# Reviewing changes to a nanobody against a Coraliomargarita thioredoxin

The target is a thioredoxin from an unclassified Coraliomargarita, and the binder is a nanobody.

Target sequence: MKNIHHIQSASELDTIIQHSTQPVVVDYWAPWCGPCKALNPILESAADELGDEAIIAKVNIDEHPQLARKNDVGSIPTLFYFNKGRIRHRSTGITDRSGIVTRVRSYATASEPQAV

Starting nanobody, the first reference: QVQLVESGGGLVQAGGSLRLSCAASGRSLIYATMGWFRQAPGKERESVAAIVWSDGTTHYADSVKGRFTISRDNSKNTVYLQMNSLKPEDTAVYYCAAAYKENAGSTYMRFYWGQGTQVTVSS

Computed backbone of the complex, before any changes:
């Protein structure tokens, strides 16, 4: 099962990030972006492996350019990794399935008492 | 390094037409996608239209389909936005944007913005 959400509003994204019990991976992309298209099957494969361990949120920057700008997204694709409302990692460009899965699982188990 | 210069904005009555131009310099456009965004006072910036330079593939926002046409002139490194049947709701600053790969093998695209040109549609 794929846990992939195509974001319709900034408030939807914030709710997912702040209230999910599992890590959230946010993918900023555009339909005209070749590297973004190449990342999509990799992201889907990672989502299949992770199942309920993570939520994938996809933000189309053509539909939400203000959200991309607010988060300093100057290049795409860009992935943000959140756990319990806190940013843990940010990467730009295509990455492989195992890298995504490993990061999600690492952040799901890590804790810092005073992080944020 | 990359420079985008918009022109062609102005005041026009509802139902009228304008053509915006955006000249690009500083990098080859072969790996670029160029397009237009707009921002009305008090509103969020939104995508209007985009064109993939190499093959001419176009994308449009639903609100402008059928009224606006994006095109390019390879010899002038220029993208155009032909805006027909203009409405007061189209009043905004229109920004040219370009997304470039850093190189042929790049795994991402970087954005550049123009300074904007004002379009005002009076009723």
């Amino acid at each position: 099962m794929k846990n992939i959400h195509h974001i319709q509003s900034a408030s939807e994204l914030d709710t997912i990030i702040q209230h999910s019990t599992q890590p959230v991976v946010v993918d900023y992309w555009a339909p005209w972006c070749g590297p973004c298209k190449a990342l999509n099957p990799i992201l889907e494969s990672a989502a299949d492996e992770l199942g309920d361990e993570a939520i994938i949120a996809k933000v189309n920057i053509d539909e939400h350019p203000q959200l991309a700008r607010k988060n300093d997204v100057g290049s795409i694709p860009t992935l943000f990794y959140f756990n319990k409302g806190r940013i843990r990692h940010r990467s730009t460009g295509i990455t492989d399935r195992s890298g995504i899965v490993t990061r999600v699982r690492s952040y799901a188990t890590a804790s810092e008492p005073q992080a944020v | 390094q990359v420079q985008l210069v918009e022109s062609g904005g102005g005041l026009v009555q509802a139902g009228g037409s304008l053509r915006l131009s955006c000249a690009a310099s500083g990098r080859s456009l072969i790996y670029a996608t160029m397009g237009w965004f707009r921002q009305a006072p008090g509103k969020e910036r939104e995508s209007v239209a985009a064109i993939v330079w190499s093959d001419g593939t176009t994308h449009y926002a639903d609100s402008v389909k059928g009224r606006f046409t994006i095109s390019r002139d390879n010899s002038k490194n220029t993208v155009y936005l032909q805006m027909n049947s203009l409405k007061p709701e189209d009043t905004a600053v229109y920004y040219c944007a370009a997304a470039y790969k850093e190189n042929a093998g790049s795994t991402y695209m970087r954005f550049y913005w123009g300074q904007g040109t004002q379009v005002t549609v009076s009723s």

Residues are numbered sequentially along each chain as shown, not by an antibody scheme. Every structure and every verdict on binding here was computed, and nothing was measured.

## 1. Ser106 and Tyr108

The first mutant carried asparagine in place of Ser106 and valine in place of Tyr108, both in CDR3. It ranked lower than the starting nanobody, which remained the reference. In the reference, Ser106 lightly touched the target's Pro35, while Tyr108 lay against the target's Ser75 and Thr92. The mutant could not be placed dependably on the target, so its own contacts cannot be read. Asparagine is larger than serine and may have been harder to fit beside Pro35, but the two changes were not separated.

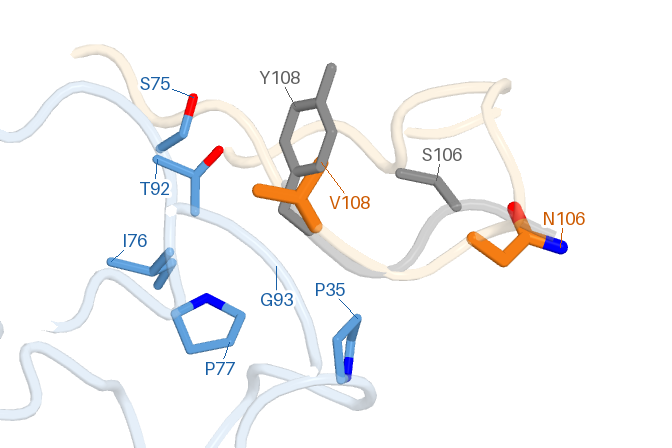
Asparagine in place of Ser106 and valine in place of Tyr108, with old side chains in gray, new ones in orange, and target residues including Pro35, Ser75 and Thr92 in blue. Throughout, dashed lines are the polar contacts of just the one model drawn; some don't hold up in repeat predictions, and the text doesn't count them.

## 2. Thr107

This mutant had proline in place of Thr107, in CDR3. The modelled interface deteriorated, and the reference did not change. Thr107 had sat against the target's Gly93 and Ile94 and shared a backbone-to-backbone hydrogen bond with Ile94. With proline, the model gave no reliable placement. Proline has a rigid ring and lacks the backbone N–H of other residues, so it was probably a poor match for a position engaged through its backbone.

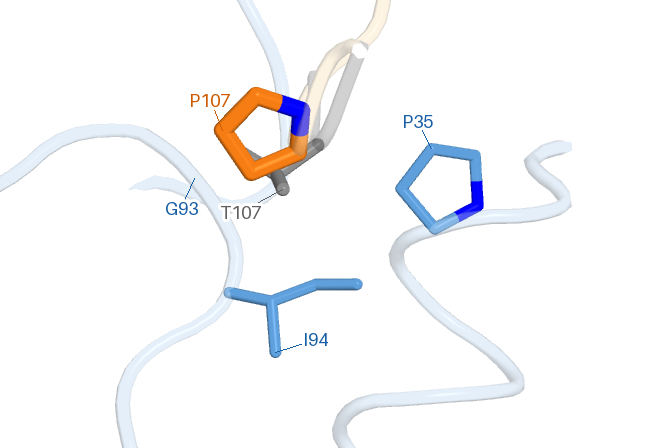
Proline in place of Thr107, shown with the target's Pro35, Gly93 and Ile94.

## 3. Phe111

Here leucine took the place of Phe111, near the end of CDR3. The mutant was computed to be favorable and became the new reference. Phe111 had reached the target's Trp32, Ile61, Gly74, Ser75 and Ile76. Leu111 gave up Trp32 and Ser75 but held Ile61, Gly74 and Ile76, along with the backbone-to-backbone hydrogen bond to Gly74. Leucine is smaller than phenylalanine yet still hydrophobic, and it may have fitted this patch with less crowding. The gain came despite fewer contacts, so contact number alone was a poor guide.

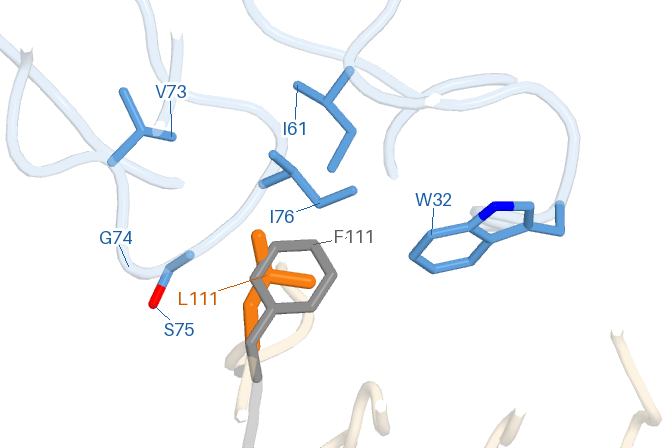
Leucine in place of Phe111, near the target's Trp32, Ile61, Val73, Gly74, Ser75 and Ile76.

## 4. Thr107 and Tyr108

The next mutant combined histidine in place of Thr107 with leucine in place of Tyr108. It was expected to be a weaker binder than the reference, which was kept. His107 retained the backbone-to-backbone hydrogen bond with the target's Ile94 and still touched that residue, but no longer lay against Gly93. Leu108 kept Thr92, added Gly93 and lost Ser75. Elsewhere, the binder's Phe37 gained contact with the target's Pro65. Histidine's larger, more polar side chain may have suited Ile94 less well than threonine's, although the change at 108 could equally have been responsible.

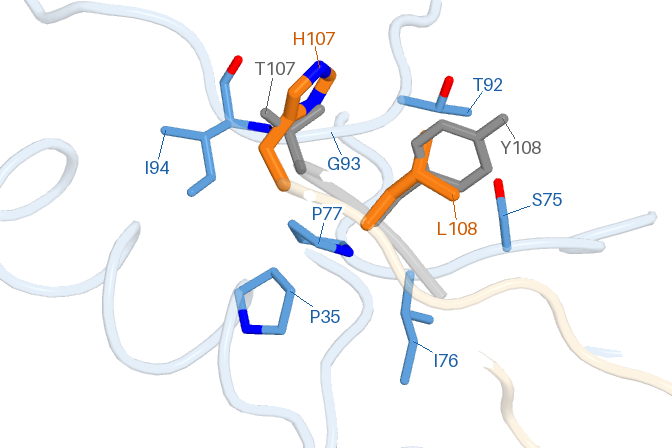
Histidine in place of Thr107 and leucine in place of Tyr108, with target residues including Ser75, Thr92, Gly93 and Ile94.

## 5. Ala99 and Ser106

Two CDR3 positions changed together: isoleucine in place of Ala99 and aspartate in place of Ser106. The mutant ranked far lower, leaving the reference as it was. Ala99 had rested against the target's Trp32, and Ser106 had only grazed Pro35. No dependable placement was obtained for the mutant. Isoleucine is considerably bulkier than alanine and may have crowded Trp32, while aspartate brought a negative charge to a spot beside a nonpolar proline. Which of the two did more harm is unknown.

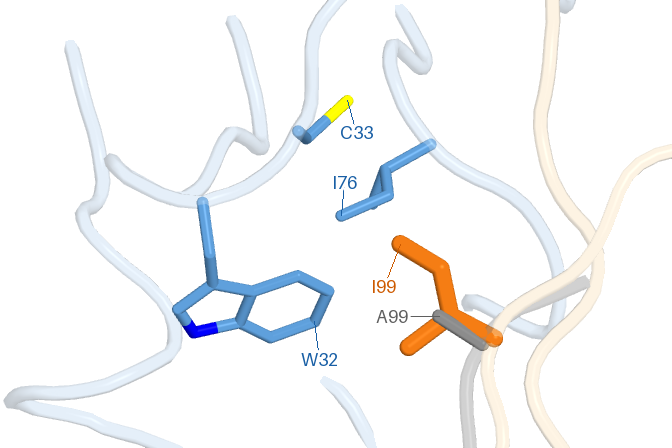
Isoleucine in place of Ala99, near the target's Trp32, Cys33 and Ile76.

## 6. Thr33 and Ala50

This mutant placed proline at Thr33 in CDR1 and leucine at Ala50 in CDR2. The modelled interface improved, and both changes were carried into the reference. Pro33 kept the contact that Thr33 had made with the target's Trp32. Ala50 had made no lasting contact, whereas Leu50 lay against the target's Asp62. In the framework, the binder's Phe37 now met Pro65, and its Arg45 and Trp113 met Arg69. Leucine's larger side chain probably filled space that alanine left empty, but the share owed to Pro33 was not isolated.

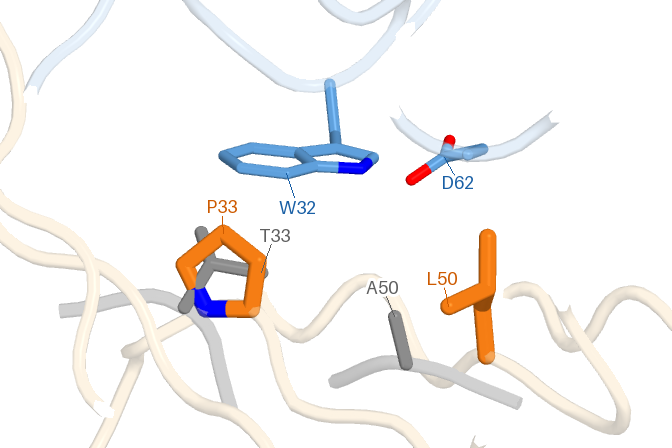
Proline in place of Thr33 and leucine in place of Ala50, with the target's Trp32 and Asp62.

## 7. Ser106 and Met109

Tryptophan in place of Ser106 was paired with histidine in place of Met109, both in CDR3. A much weaker binder was expected, and the reference stood. Met109 had covered the target's Trp32, Cys33 and Pro35 and formed a backbone-to-backbone hydrogen bond with Ile76; Ser106 had merely brushed Pro35. The mutant had no trustworthy placement. Histidine is more polar than methionine and perhaps less suited to this largely hydrophobic surface, while tryptophan is far bulkier than serine. Either could have been at fault.

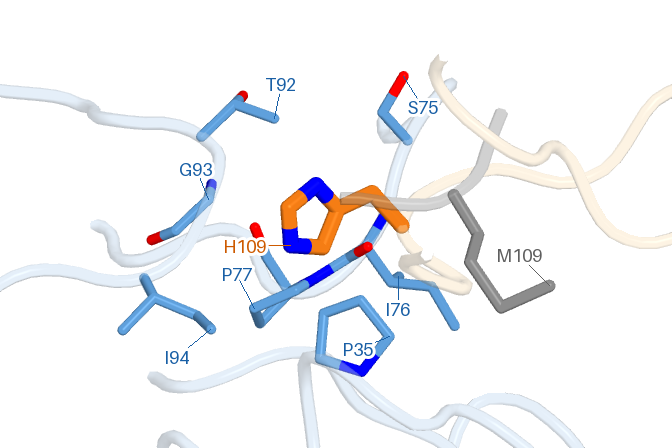
Histidine in place of Met109, laid onto the reference's pose near target residues including Pro35, Ser75 and Ile76.

## 8. Thr107, Met109 and Leu111

Three CDR3 changes came together: tyrosine in place of Thr107, lysine in place of Met109 and threonine in place of Leu111. The mutant was computed to be strongly unfavorable and was not carried forward. In the reference, Thr107 engaged the target's Gly93 and Ile94, Met109 covered Trp32, Cys33 and Pro35, and Leu111 lay on Ile61, Gly74 and Ile76. All three also paired with the target through their backbones. None of this could be traced in the mutant, which lacked a dependable placement. A charged lysine and a polar threonine probably matched these hydrophobic contacts poorly.

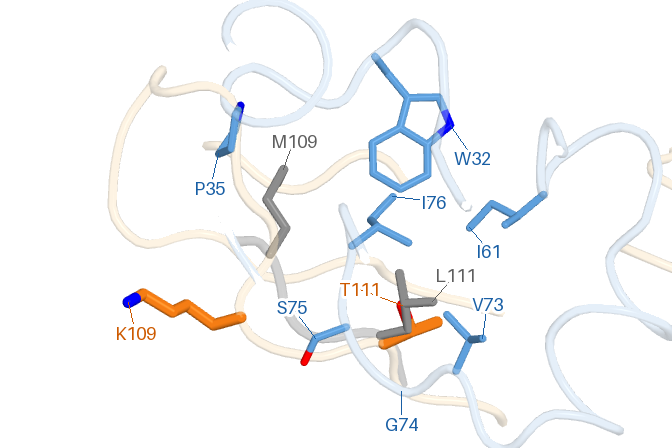
Lysine in place of Met109 and threonine in place of Leu111, laid onto the reference's pose near target residues including Trp32, Pro35, Ile61 and Ile76.

## 9. Leu50 and Thr107

Tryptophan in place of Leu50 was combined with valine in place of Thr107. The modelled interface deteriorated sharply, so the reference was retained. Trp50 left the target's Asp62 for Pro31 and Trp32. Val107 kept Gly93, Ile94 and the backbone-to-backbone hydrogen bond, losing only the one from threonine's side chain to the backbone of Ile94. The binder's Leu111 gained Trp32, but its Met109 lost that residue, and its Arg45 and Trp113 lost Arg69. The bulk of tryptophan may have driven this wider shift, though the pair was not separated.

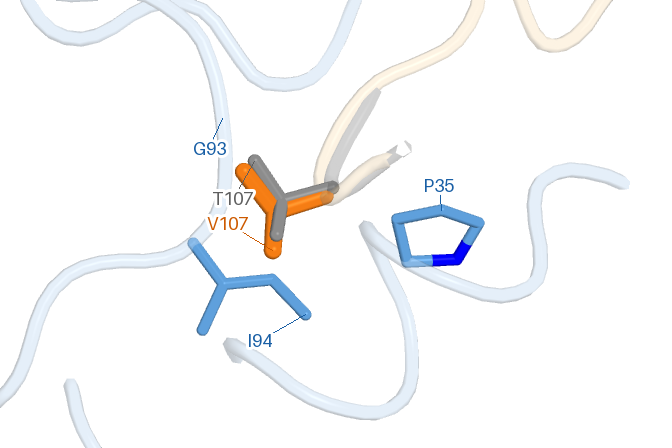
Valine in place of Thr107, beside the target's Pro35, Gly93 and Ile94.

## 10. Trp53, Lys101 and Tyr108

This mutant had tyrosine in place of Trp53 in CDR2, plus methionine in place of Lys101 and serine in place of Tyr108 in CDR3. It ranked higher and became the reference. Position 53 made no lasting contact before or after. Met101 settled against the target's Pro35, which Lys101 had not done in the previous reference. Ser108 exchanged tyrosine's contacts with Ser75 and Thr92 for light touches across the same area. The binder's Glu102 gained a hydrogen bond to the target's Ser75, while Thr107 lost its backbone-to-backbone bond with Ile94. Uncharged, hydrophobic methionine plausibly suited Pro35 better than lysine, but credit cannot be divided among the three.

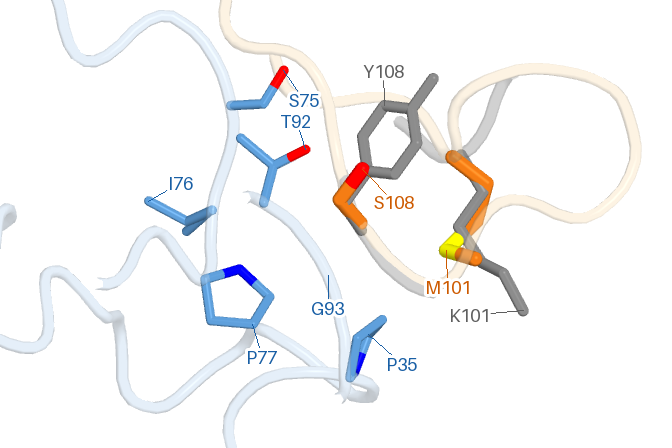
Methionine in place of Lys101 and serine in place of Tyr108, with target residues including Pro35, Ser75 and Gly93.

## 11. Leu50

Serine in place of Leu50, in CDR2, was the only change here. The mutant was expected to be a weaker binder, and leucine stayed in the reference. Ser50 no longer reached the target's Asp62, and the neighboring Val52 of the binder lost its contact with Trp32. Serine is smaller and more polar than leucine, and probably could not fill the same space.

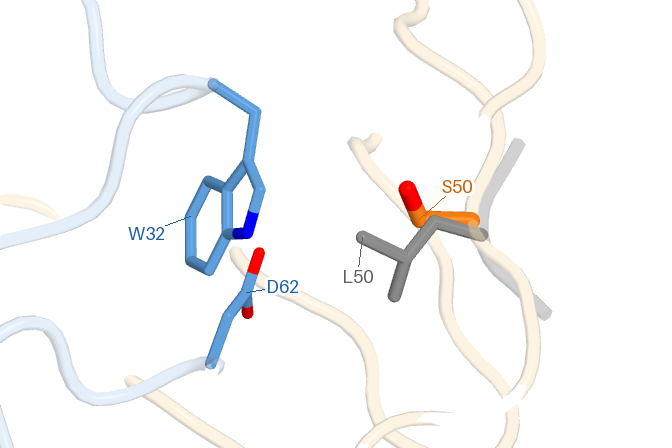
Serine in place of Leu50, with the target's Trp32 and Asp62.

## 12. Arg110 and Leu111

Lysine in place of Arg110 accompanied phenylalanine in place of Leu111. Together they were computed to be strongly unfavorable, and the reference was unchanged. Lys110 made the same light touches on the target's Gly74 and Ser75 as arginine had. Phe111 kept leucine's contacts and backbone hydrogen bond, and added Trp32. The contacts therefore do not explain the drop. Phenylalanine's extra bulk may have strained the fit, but lysine's part remained open.

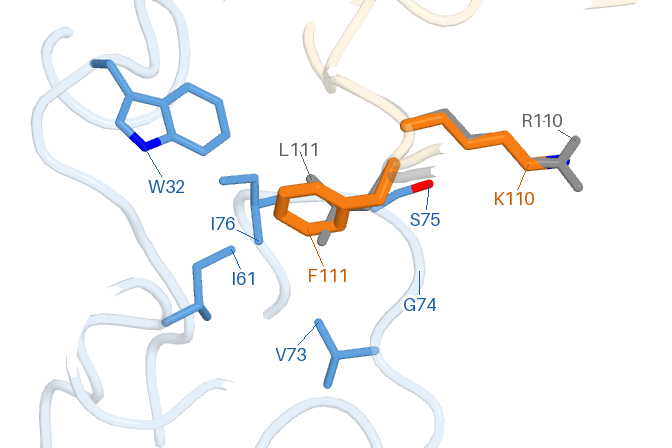
Lysine in place of Arg110 and phenylalanine in place of Leu111, near target residues including Trp32, Gly74 and Ser75.

## 13. Thr107, Met109 and Leu111

Leucine replaced both Thr107 and Met109, and phenylalanine replaced Leu111. This mutant ranked far lower and was set aside. Leu107 touched the target's Pro35 and Ile94 and formed a backbone-to-backbone bond with Ile94, but lost Gly93 and threonine's side-chain hydrogen bond. Leu109 reproduced every contact of methionine, and Phe111 added Trp32 and Ser75. The binder's Ser106 gained Gly93 and a side-chain hydrogen bond to the backbone of Ile94, while Glu102 lost its bond to Ser75. So large a fall is not accounted for by these contacts; added bulk at 107 and 111 is one possibility.

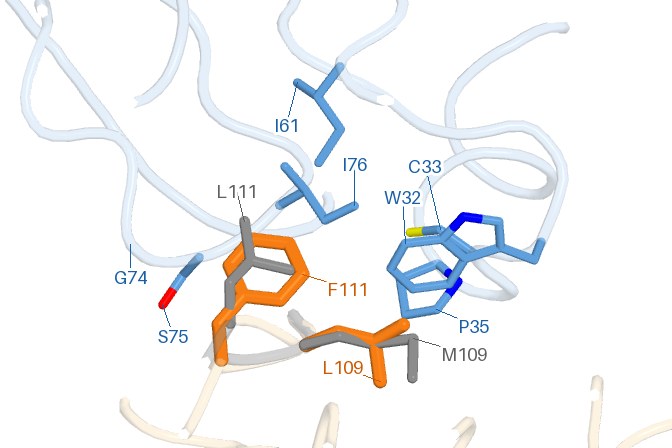
Leucine in place of Met109 and phenylalanine in place of Leu111, with target residues including Trp32, Cys33, Pro35 and Ile61.

## 14. Arg110

Methionine took the place of Arg110, alone. The modelled interface deteriorated markedly, and arginine was kept. Met110 touched the target's Gly74 and Ser75 as lightly as arginine had. Farther off, the binder's Val52 lost Trp32, Glu102 lost its hydrogen bond to Ser75, and Thr107 exchanged its side-chain hydrogen bond to Ile94's backbone for a backbone-to-backbone one. Leu111 gained Ser75. The lost contacts may have contributed, but nothing at position 110 itself explains so large an effect.

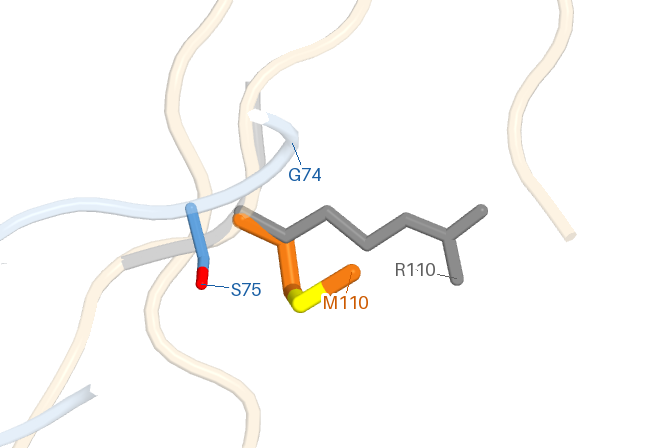
Methionine in place of Arg110, with the target's Gly74 and Ser75.

## 15. Ser108 and Arg110

Glycine in place of Ser108 was joined by lysine in place of Arg110. A far weaker binder was expected, so neither change was adopted. Gly108 still skimmed the target's Pro35, Ile76, Pro77 and Gly93 but no longer touched Ser75 or Thr92. Lys110 again matched arginine's light contacts. The binder's Thr107 regained its backbone-to-backbone bond with Ile94, while Glu102 lost its bond to Ser75. Glycine has no side chain to offer, which may have mattered, but the effects were not separated.

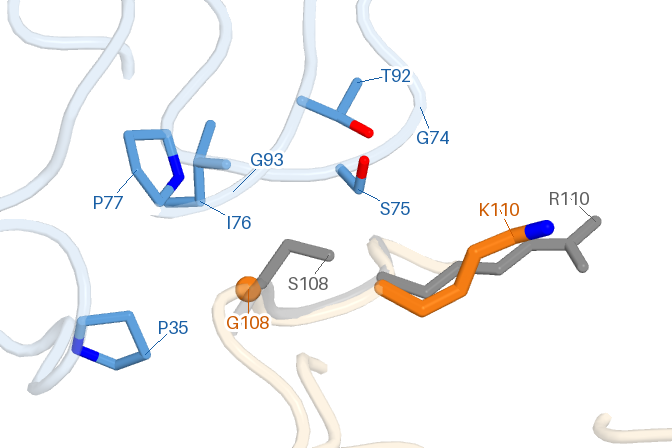
Glycine in place of Ser108 and lysine in place of Arg110, near target residues including Gly74, Ser75 and Thr92.

## 16. Ser108 and Leu111

Threonine in place of Ser108 came with isoleucine in place of Leu111. The pair was computed to be unfavorable, and the reference held. Thr108 lay against the target's Ser75 and its side chain formed a hydrogen bond to the backbone of Gly93, an apparent local gain. Ile111 kept Gly74, its backbone bond and Ile76, but lost Ile61. Isoleucine's different shape may have filled that hydrophobic patch less well, outweighing the gain at 108.

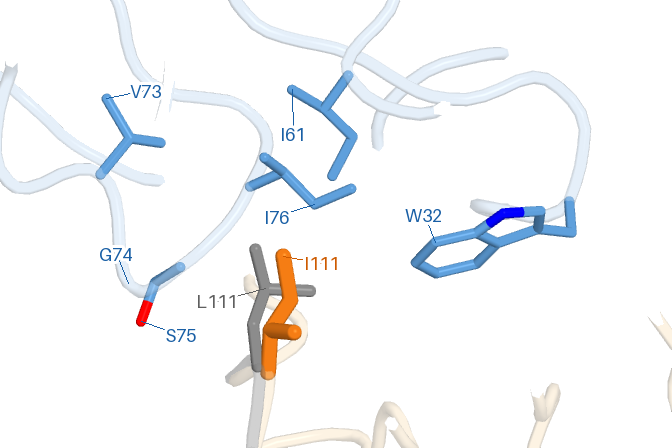
Isoleucine in place of Leu111, near target residues including Ile61, Gly74 and Ile76.

## 17. Leu50, Arg110 and Leu111

Alanine in place of Leu50, lysine in place of Arg110 and phenylalanine in place of Leu111 were combined. The mutant ranked far lower, and the reference remained. Ala50 lost the target's Asp62, Lys110 repeated arginine's light touches, and Phe111 again added Trp32 to leucine's contacts. Alanine was probably too small to replace leucine at 50, but the other two changes had already been strongly unfavorable as a pair.

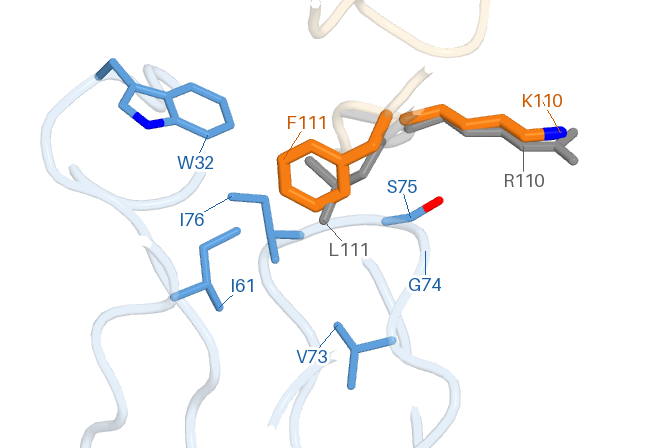
Lysine in place of Arg110 and phenylalanine in place of Leu111, with target residues including Trp32, Ile61 and Ile76.

## 18. Ser54 and Thr107

Arginine in place of Ser54, in CDR2, was combined with valine in place of Thr107. The modelled interface improved, and both changes entered the reference. Arg54 made no lasting contact, as was true of Ser54. Val107 stayed against the target's Gly93 and Ile94 and exchanged threonine's side-chain hydrogen bond for a backbone-to-backbone one with Ile94. Valine's nonpolar side chain probably suited Ile94, but a contribution from Arg54 cannot be excluded.

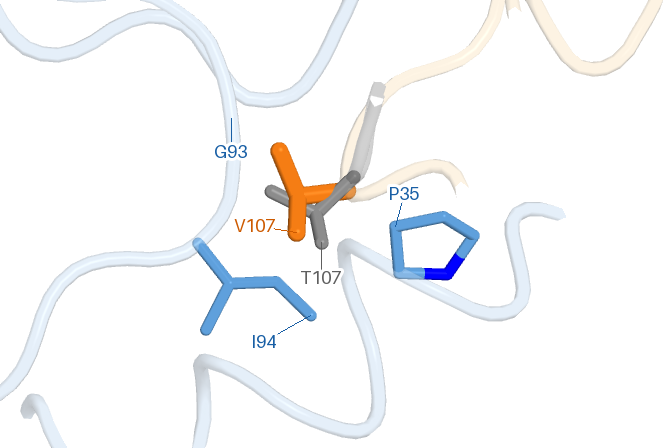
Valine in place of Thr107, with the target's Pro35, Gly93 and Ile94.

## The best design

The mutant from the eighteenth trial was the overall best, and was predicted to be a far stronger binder than the starting nanobody.

Final sequence: QVQLVESGGGLVQAGGSLRLSCAASGRSLIYAPMGWFRQAPGKERESVALIVYRDGTTHYADSVKGRFTISRDNSKNTVYLQMNSLKPEDTAVYYCAAAYMENAGSVSMRLYWGQGTQVTVSS

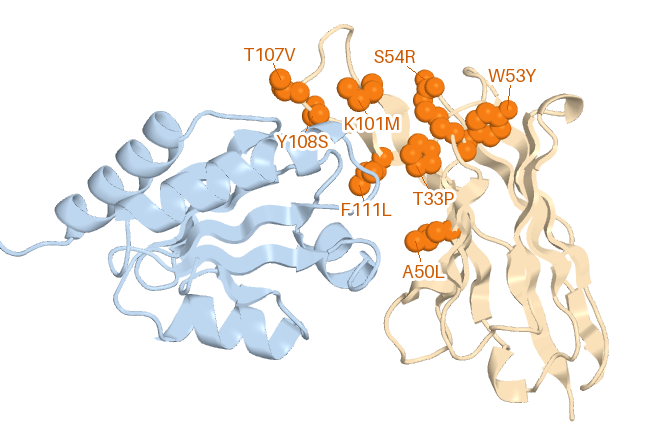
The whole final complex, with the target in pale blue, the nanobody in pale orange, and the side chains that differ from the start as orange spheres.

## What this target wants from a binder

The predictions favor a mostly hydrophobic CDR3 running along the target's Trp32, Pro35, Gly74 to Ile76, and Gly93 to Ile94. Position 111 favored leucine: phenylalanine ranked lower when compared directly, despite touching more, and isoleucine and threonine failed only in company. Methionine at 109 is worth keeping, since every mutant that replaced it fell far, though never alone. Valine at 107 appeared in both a failure and the best design, so its partners mattered; proline there was unfavorable by itself.

Small residues were retained at 99 and 106, where every larger replacement lost, always in combination. Methionine at 101 and serine at 108 arrived together in an improved design, so their separate value is unproven. Arg110 should be left alone: methionine there was strongly unfavorable, for reasons the contacts do not show.

Outside CDR3, leucine at 50 suited the space beside Asp62, and serine there was clearly worse. Pro33 kept contact with Trp32, while the framework's Phe37, Arg45 and Trp113 reached Pro65 and Arg69 in the final model. Arg45 also sits near Arg69 with like charge, a possible weakness that was never explored. Above all, the predictions advise against adding bulk, charge or extra contacts to CDR3 on the assumption that more contact means stronger binding.